Designing a nanobody against a CDGSH-type iron-binding protein

The target is an iron-binding, CDGSH-type zinc finger domain protein from Ecdysozoa.

Target sequence: MGYSPLQQAQYSTVKDWIIGIGALIGSALFGYYIGMHLSKKKTRINSKIKLSIDKVAETVDLEDIGEQKVFCRCWKSNNWPYCDGSHNKHNQVTGDNVGPLIVKKTRA

The binder is a nanobody (VHH) of 122 residues, starting from: QVQLQESGGGLVQPGGSLRLSCSASGSDFDIISVGWYRQALGKQRELVANIISDGSTFYIDSVKGRFTISRDNAKNMVYLQMNSLKPEDTAVYFCNALVMILGRHGDSLFYWGQGTQVTVSS

In silico complex, binder last:
Amino acid sequence: MGYSPLQQAQYSTVKDWIIGIGALIGSALFGYYIGMHLSKKKTRINSKIKLSIDKVAETVDLEDIGEQKVFCRCWKSNNWPYCDGSHNKHNQVTGDNVGPLIVKKTRA
Amino acid sequence: QVQLQESGGGLVQPGGSLRLSCSASGSDFDIISVGWYRQALGKQRELVANIISDGSTFYIDSVKGRFTISRDNAKNMVYLQMNSLKPEDTAVYFCNALVMILGRHGDSLFYWGQGTQVTVSS
């Protein structure tokens, strides 16, 4: 009692479908991984401040600080380099936990 | 030195409304931004709404469409209009202001109010 040609063809077809589905899933996962990796490489931290120059840096002289100043670390402040509270919106939109830099003089 | 005082809390039925006020007092200051925070019993304090110097506002999802933050710079007042109140909104509400001290240096500091209780119950 040997196998019919039809049973052998059906087995081969199912095997080909299983392999094909596995390849589709693997390709989708690989494409997702590559897309995420490339997106991370192009993500800007500074999307707003002085975009026309190569490097944004700010100098604050110590004598310009009375008791305390609060500086932006989210790159979203409308009063950059100073904090304006925009980090709250940034955190809720992105899931981040950014707060400002607080610089204050030590008391005796 | 700047002091913040919240007012307008109270007991209200579900679906009711309250208007919270945050009054800033002191000499020679500007309010840069204000956040309204709330703390329910046994929970951590959470941001509810925020308004910054350009008038831009932000709300957490659970209050969006029901709460409105606004400010009156001439009076150094910030308001939180709370409509369609739910029992889940029951908490102590605090204002937190980022303040610039006017003068030779333009220093900035955060200040907290003492809080006002909001209770929503049938």

Both chains are numbered sequentially, without an antibody numbering scheme. The site on the target includes a segment from E63 to V70, loop residues N78, C83, D84 and G85, helical residues N88, K89 and Q92, and P100 and I102. All structures and binding effects here come from computation, not measurement. Each design edits the template, meaning the best design so far, and is compared with it.

What does S108E do? In CDR3, S108 touches target V70 and hydrogen-bonds to its backbone, while its own backbone bonds to target Q68.

Result: Predicted affinity is about the same, and the template stays. Glutamate loses the V70 hydrogen bond but still touches V70 and keeps the backbone bonds to Q68, which may matter more than the side chain.

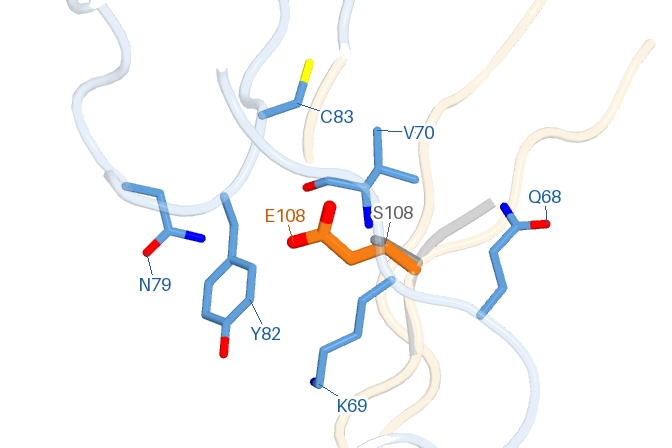
S108E near target Q68, K69 and V70, with the old side chain gray, the new one orange and target residues blue. Only one of the repeated predictions is pictured each time, with dashes for its possible hydrogen bonds; the discussion ignores those that don't recur across predictions.

How does L109N fare? The leucine, also in CDR3, rests against target Q68.

Result: There is no clear predicted change, so the edit is dropped. Asparagine keeps the contact and adds a hydrogen bond to Q68, which perhaps only replaces bonds both amides could make with water.

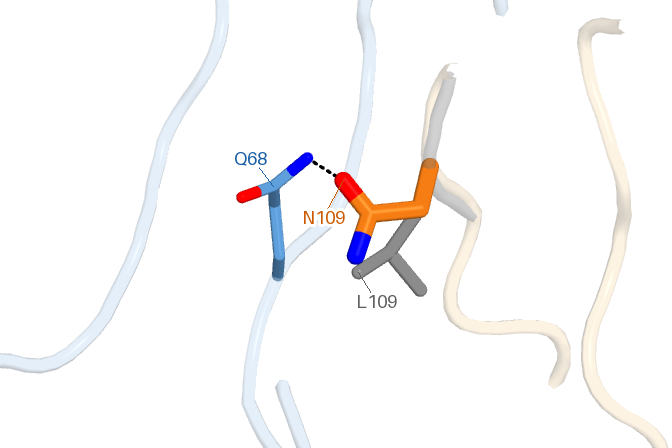
L109N beside target Q68.

What follows from F58L/H105L? F58 in CDR2 lies against target K89 and Q92. H105 in CDR3 touches target D64, I65 and G66 and hydrogen-bonds to the E63 backbone, while its own backbone bonds to target K69.

Result: The pair is a predicted loss. L58 keeps its neighbors and adds target N88, but L105 retains only D64 and the K69 bond, and binder S108 loses its bond to V70. The weakened CDR3 contacts are a plausible cause, though the edits are not separated.

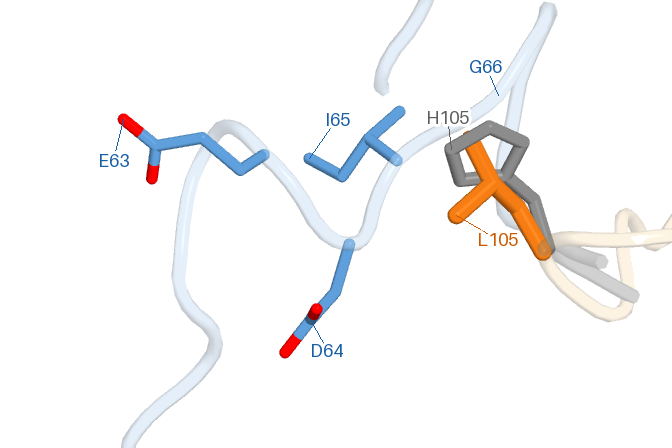
H105L with target E63, D64, I65 and G66.

What about H105M alone, replacing the ring that lies along target E63 to G66?

Result: Predicted affinity falls, and the model cannot place the binder reliably. A flexible methionine probably cannot stand in for histidine's flat, polar ring.

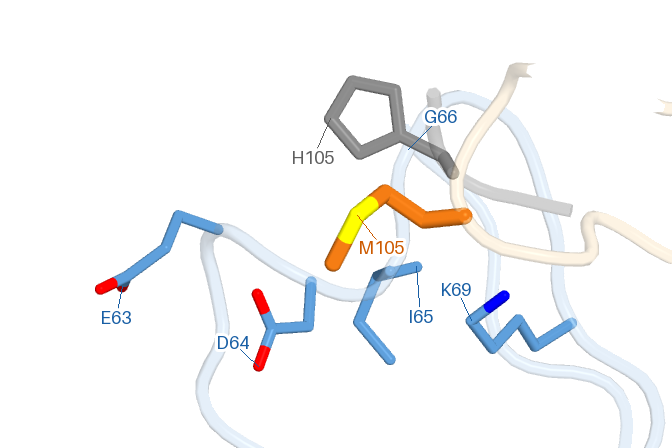
H105M with target E63 to G66 and K69.

What is the effect of I52Y/D107N? I52 in CDR2 covers target D84 and G85. D107 in CDR3 nestles against target G66, E67 and Q68, hydrogen-bonding to their backbone.

Result: Predicted affinity drops sharply, with no dependable bound structure. Tyrosine may be too bulky, and asparagine trades an oxygen that accepts hydrogen bonds for a group that donates them. Either could be responsible.

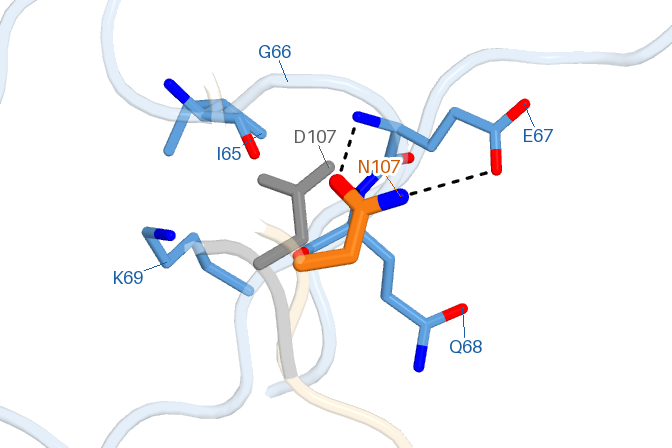
D107N with target I65 to K69.

How does D107H compare, changing only the aspartate that bonds to the backbone of target G66 to Q68?

Result: This is a large predicted loss, and the binder's placement is uncertain. The turn in the target probably suits a compact carboxylate that accepts several backbone hydrogen bonds, which a histidine ring cannot imitate.

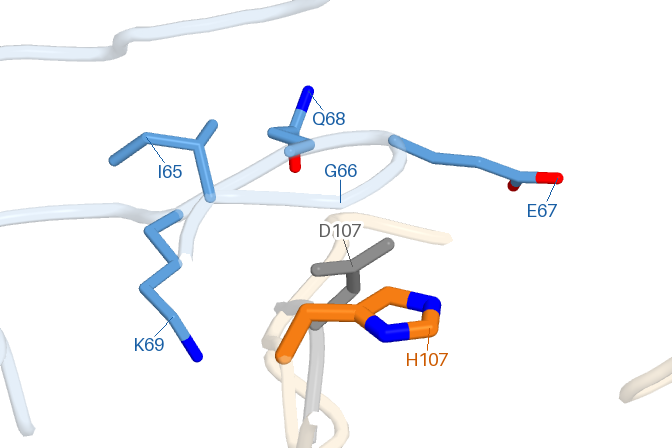
D107H with target I65 to K69.

What does S56D/Y59H do in CDR2? S56 has no lasting contact with the target, and Y59 only grazes target Q92.

Result: Predicted affinity rises, and this design becomes the template. D56 forms a salt bridge with target K89, H59 makes no consistent contact, and binder N50 gains a hydrogen bond to the backbone of target G85. The charge pair is the likeliest reason, although its effect is not isolated.

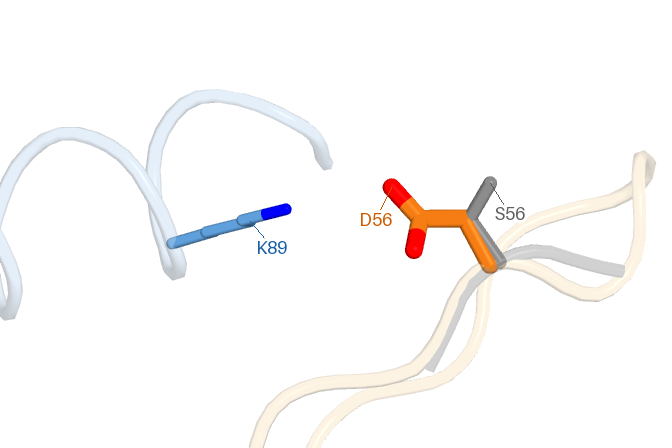
S56D beside target K89.

What happens with S33V/F110A? S33 in CDR1 brushes target D84 and G85, while F110 in CDR3 sits on target V70, P100 and I102.

Result: The design comes out far behind in the prediction, and no reliable complex emerges. Alanine would leave that hydrophobic patch largely uncovered, though valine may also contribute.

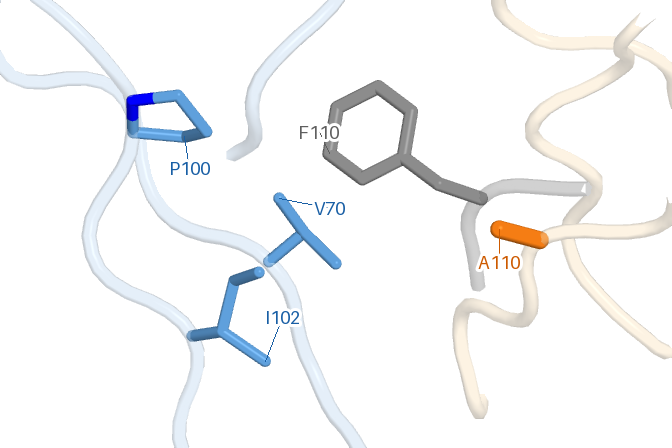
F110A with target V70, P100 and I102.

How does F110L fare, putting a different hydrophobic side chain over target V70, P100 and I102?

Result: Predicted affinity is much lower. Leucine only skims target Q68 and I102. Binder H105 also loses target I65, and S108 its bond to V70. The broad ring seems both to cover the patch and to help seat CDR3.

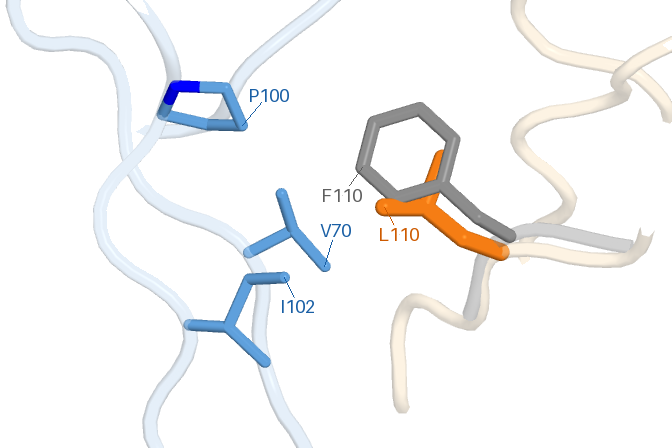
F110L with target V70, P100 and I102.

What comes of L98A/H105R in CDR3? L98 contacts target V70, C83 and D84. In this template H105 touches target I65 and G66, and its backbone bonds to target K69.

Result: The pair is computed to be strongly unfavorable, and the binding arrangement is unresolved. Alanine may leave a gap, and arginine may fit poorly despite the acidic target residues nearby. Their shares cannot be told apart.

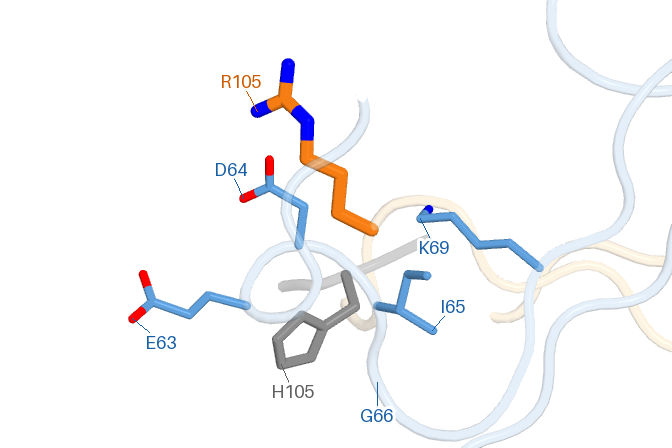
H105R, laid onto the earlier design's pose, with target E63 to G66 and K69.

What does L109F do to the position that rests on target Q68?

Result: It is a predicted gain and joins the template. Phenylalanine keeps Q68 and also reaches target E67. Its larger face probably covers the nonpolar parts of both side chains, so added surface seems to offer more than asparagine's hydrogen bond did.

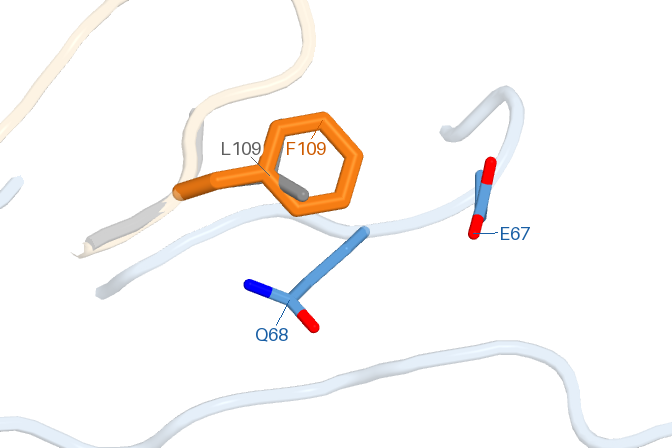
L109F with target E67 and Q68.

How does F110L behave with F109 next door? F110 still lies on target V70, P100 and I102.

Result: Predicted affinity falls, though less steeply than before, and F110 stays. Leucine makes only a glancing contact with target I102. The neighboring ring apparently cannot replace the one on this patch.

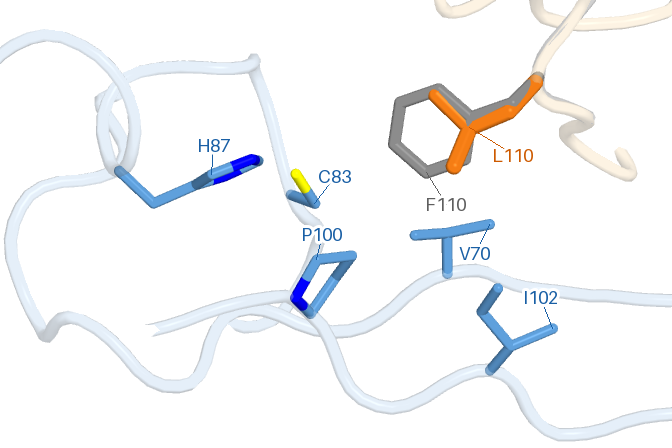
F110L with target V70, C83, H87, P100 and I102.

What about S33R/G106P? S33 lightly touches target D84 and G85, and the backbone of G106 in CDR3 hydrogen-bonds to target K69.

Result: The outcome is a large predicted loss, without a trustworthy model of the complex. Arginine could pair with D84 in principle but may lack room, and proline restricts backbone shapes that glycine allows. Neither explanation is tested alone.

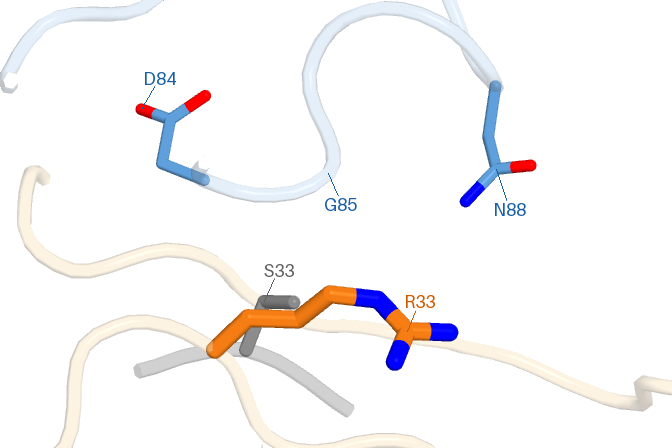
S33R with target D84, G85 and N88.

What is the effect of D28S/F58V? D28 in CDR1 makes no regular target contact, and F58 lies against target K89 and Q92.

Result: The design comes out ahead in the prediction, and both edits enter the template. S28 stays clear of the target. V58 touches N88 as well as K89 and Q92, while binder L47 loses a contact with Q92. Valine may fit the helix better, or removing a negative charge may help near an acidic site. Leucine also reached N88 in a losing pair, so that contact alone does not settle the matter.

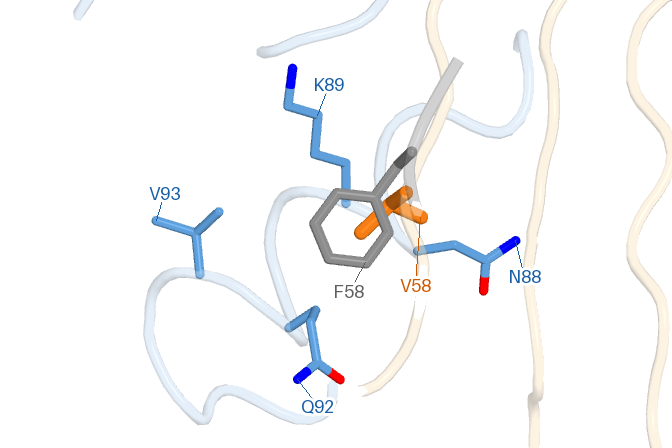
F58V with target N88, K89, Q92 and V93.

What does S108Y do? The serine bonds to the backbone of target V70 and, through its own backbone, to target Q68.

Result: Predicted affinity holds about level, and serine is kept. Tyrosine preserves the Q68 bonds and trades the V70 hydrogen bond for contacts with target K69, V70 and Y82. As with glutamate, the backbone pairing appears to be what counts.

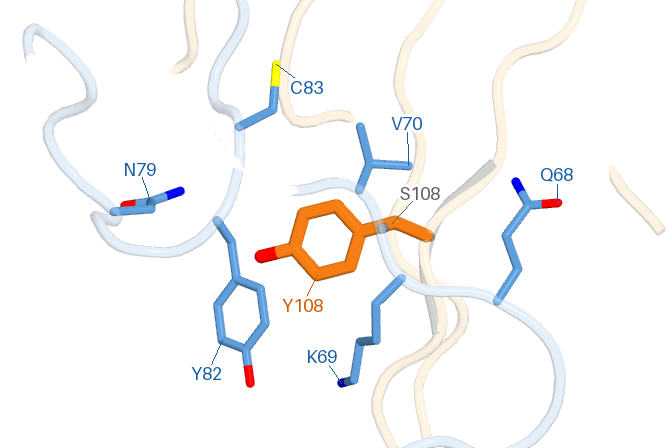
S108Y with target Q68, K69, V70 and Y82.

How does S33N/D56S fare? S33 sits at the edge of target D84 and G85, and D56 pairs with target K89.

Result: Predicted affinity is lower. N33 settles against D84 and G85, but binder L98 loses D84, and S56 only brushes K89. The missing salt bridge is a likely cause, consistent with the earlier gain, though N33 may share the blame.

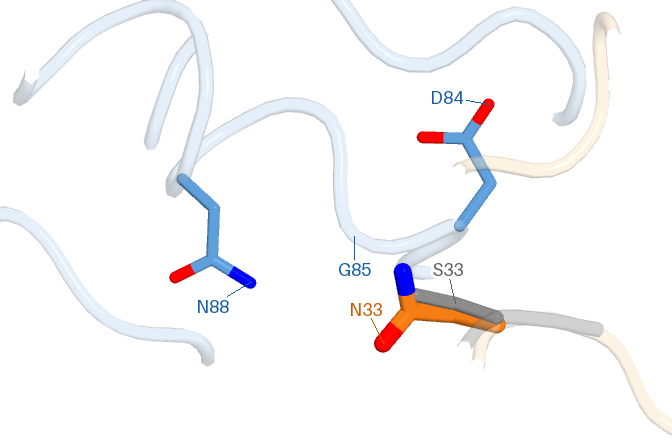
S33N with target D84, G85 and N88.

What follows from I52L/F109H? I52 covers target D84 and G85, and F109 spans target E67 and Q68.

Result: The pair is computed to be unfavorable. L52 keeps only G85, and H109 only Q68. Each gives up a contact, which suggests that the particular shapes of isoleucine and phenylalanine matter, without showing which matters more.

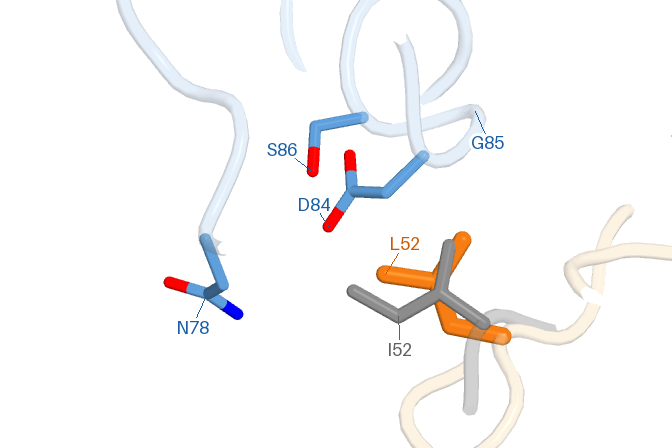
I52L with target N78, D84, G85 and S86.

What happens with N50L/I52T in CDR2? N50 touches and hydrogen-bonds to target N88, and I52 lies over target D84 and G85.

Result: The design falls behind in the prediction. L50 touches N88 and K89 without the hydrogen bond, and T52 leaves D84 and G85 for K89. Binder S53 gains a bond to D84, but binder L47 and V58 lose N88, and L98 loses target V70. The interface seems to shift, giving up more than it gains.

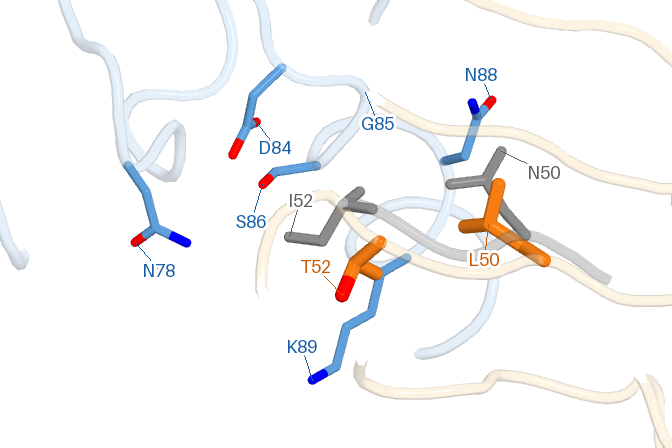
N50L/I52T with target N78, D84, G85, N88 and K89.

The best design overall carries D28S/S56D/F58V/Y59H/L109F. Its interface is modelled with confidence, and its predicted affinity is far higher than that of the start.

Final sequence: QVQLQESGGGLVQPGGSLRLSCSASGSSFDIISVGWYRQALGKQRELVANIISDGDTVHIDSVKGRFTISRDNAKNMVYLQMNSLKPEDTAVYFCNALVMILGRHGDSFFYWGQGTQVTVSS

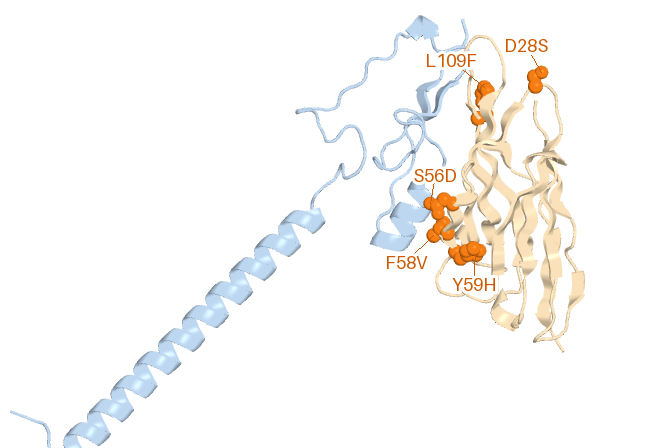
The final complex, with the target pale blue, the binder pale orange and side chains that differ from the start as orange spheres.

Against this target, the predictions favor a CDR3 that follows the backbone from I65 to V70. Single edits support histidine at binder position 105, aspartate at 107 to accept backbone hydrogen bonds, phenylalanine at 109 across target E67 and Q68, and phenylalanine at 110 on target V70, P100 and I102. Position 108 accepts serine, glutamate or tyrosine, each keeping the backbone pairing with target Q68.

Elsewhere the evidence comes from paired edits and is less certain. The predictions favor an acidic residue at binder position 56 facing target K89, a compact hydrophobic one at 58 along the helix, and asparagine at 50 bonded to target N88. They also favor keeping I52 and L98 against the target loop around D84, with a small serine at 33 and glycine at 106. They weigh against shrinking F110 or replacing H105 or D107, and an extra contact or hydrogen bond does not by itself bring a predicted gain.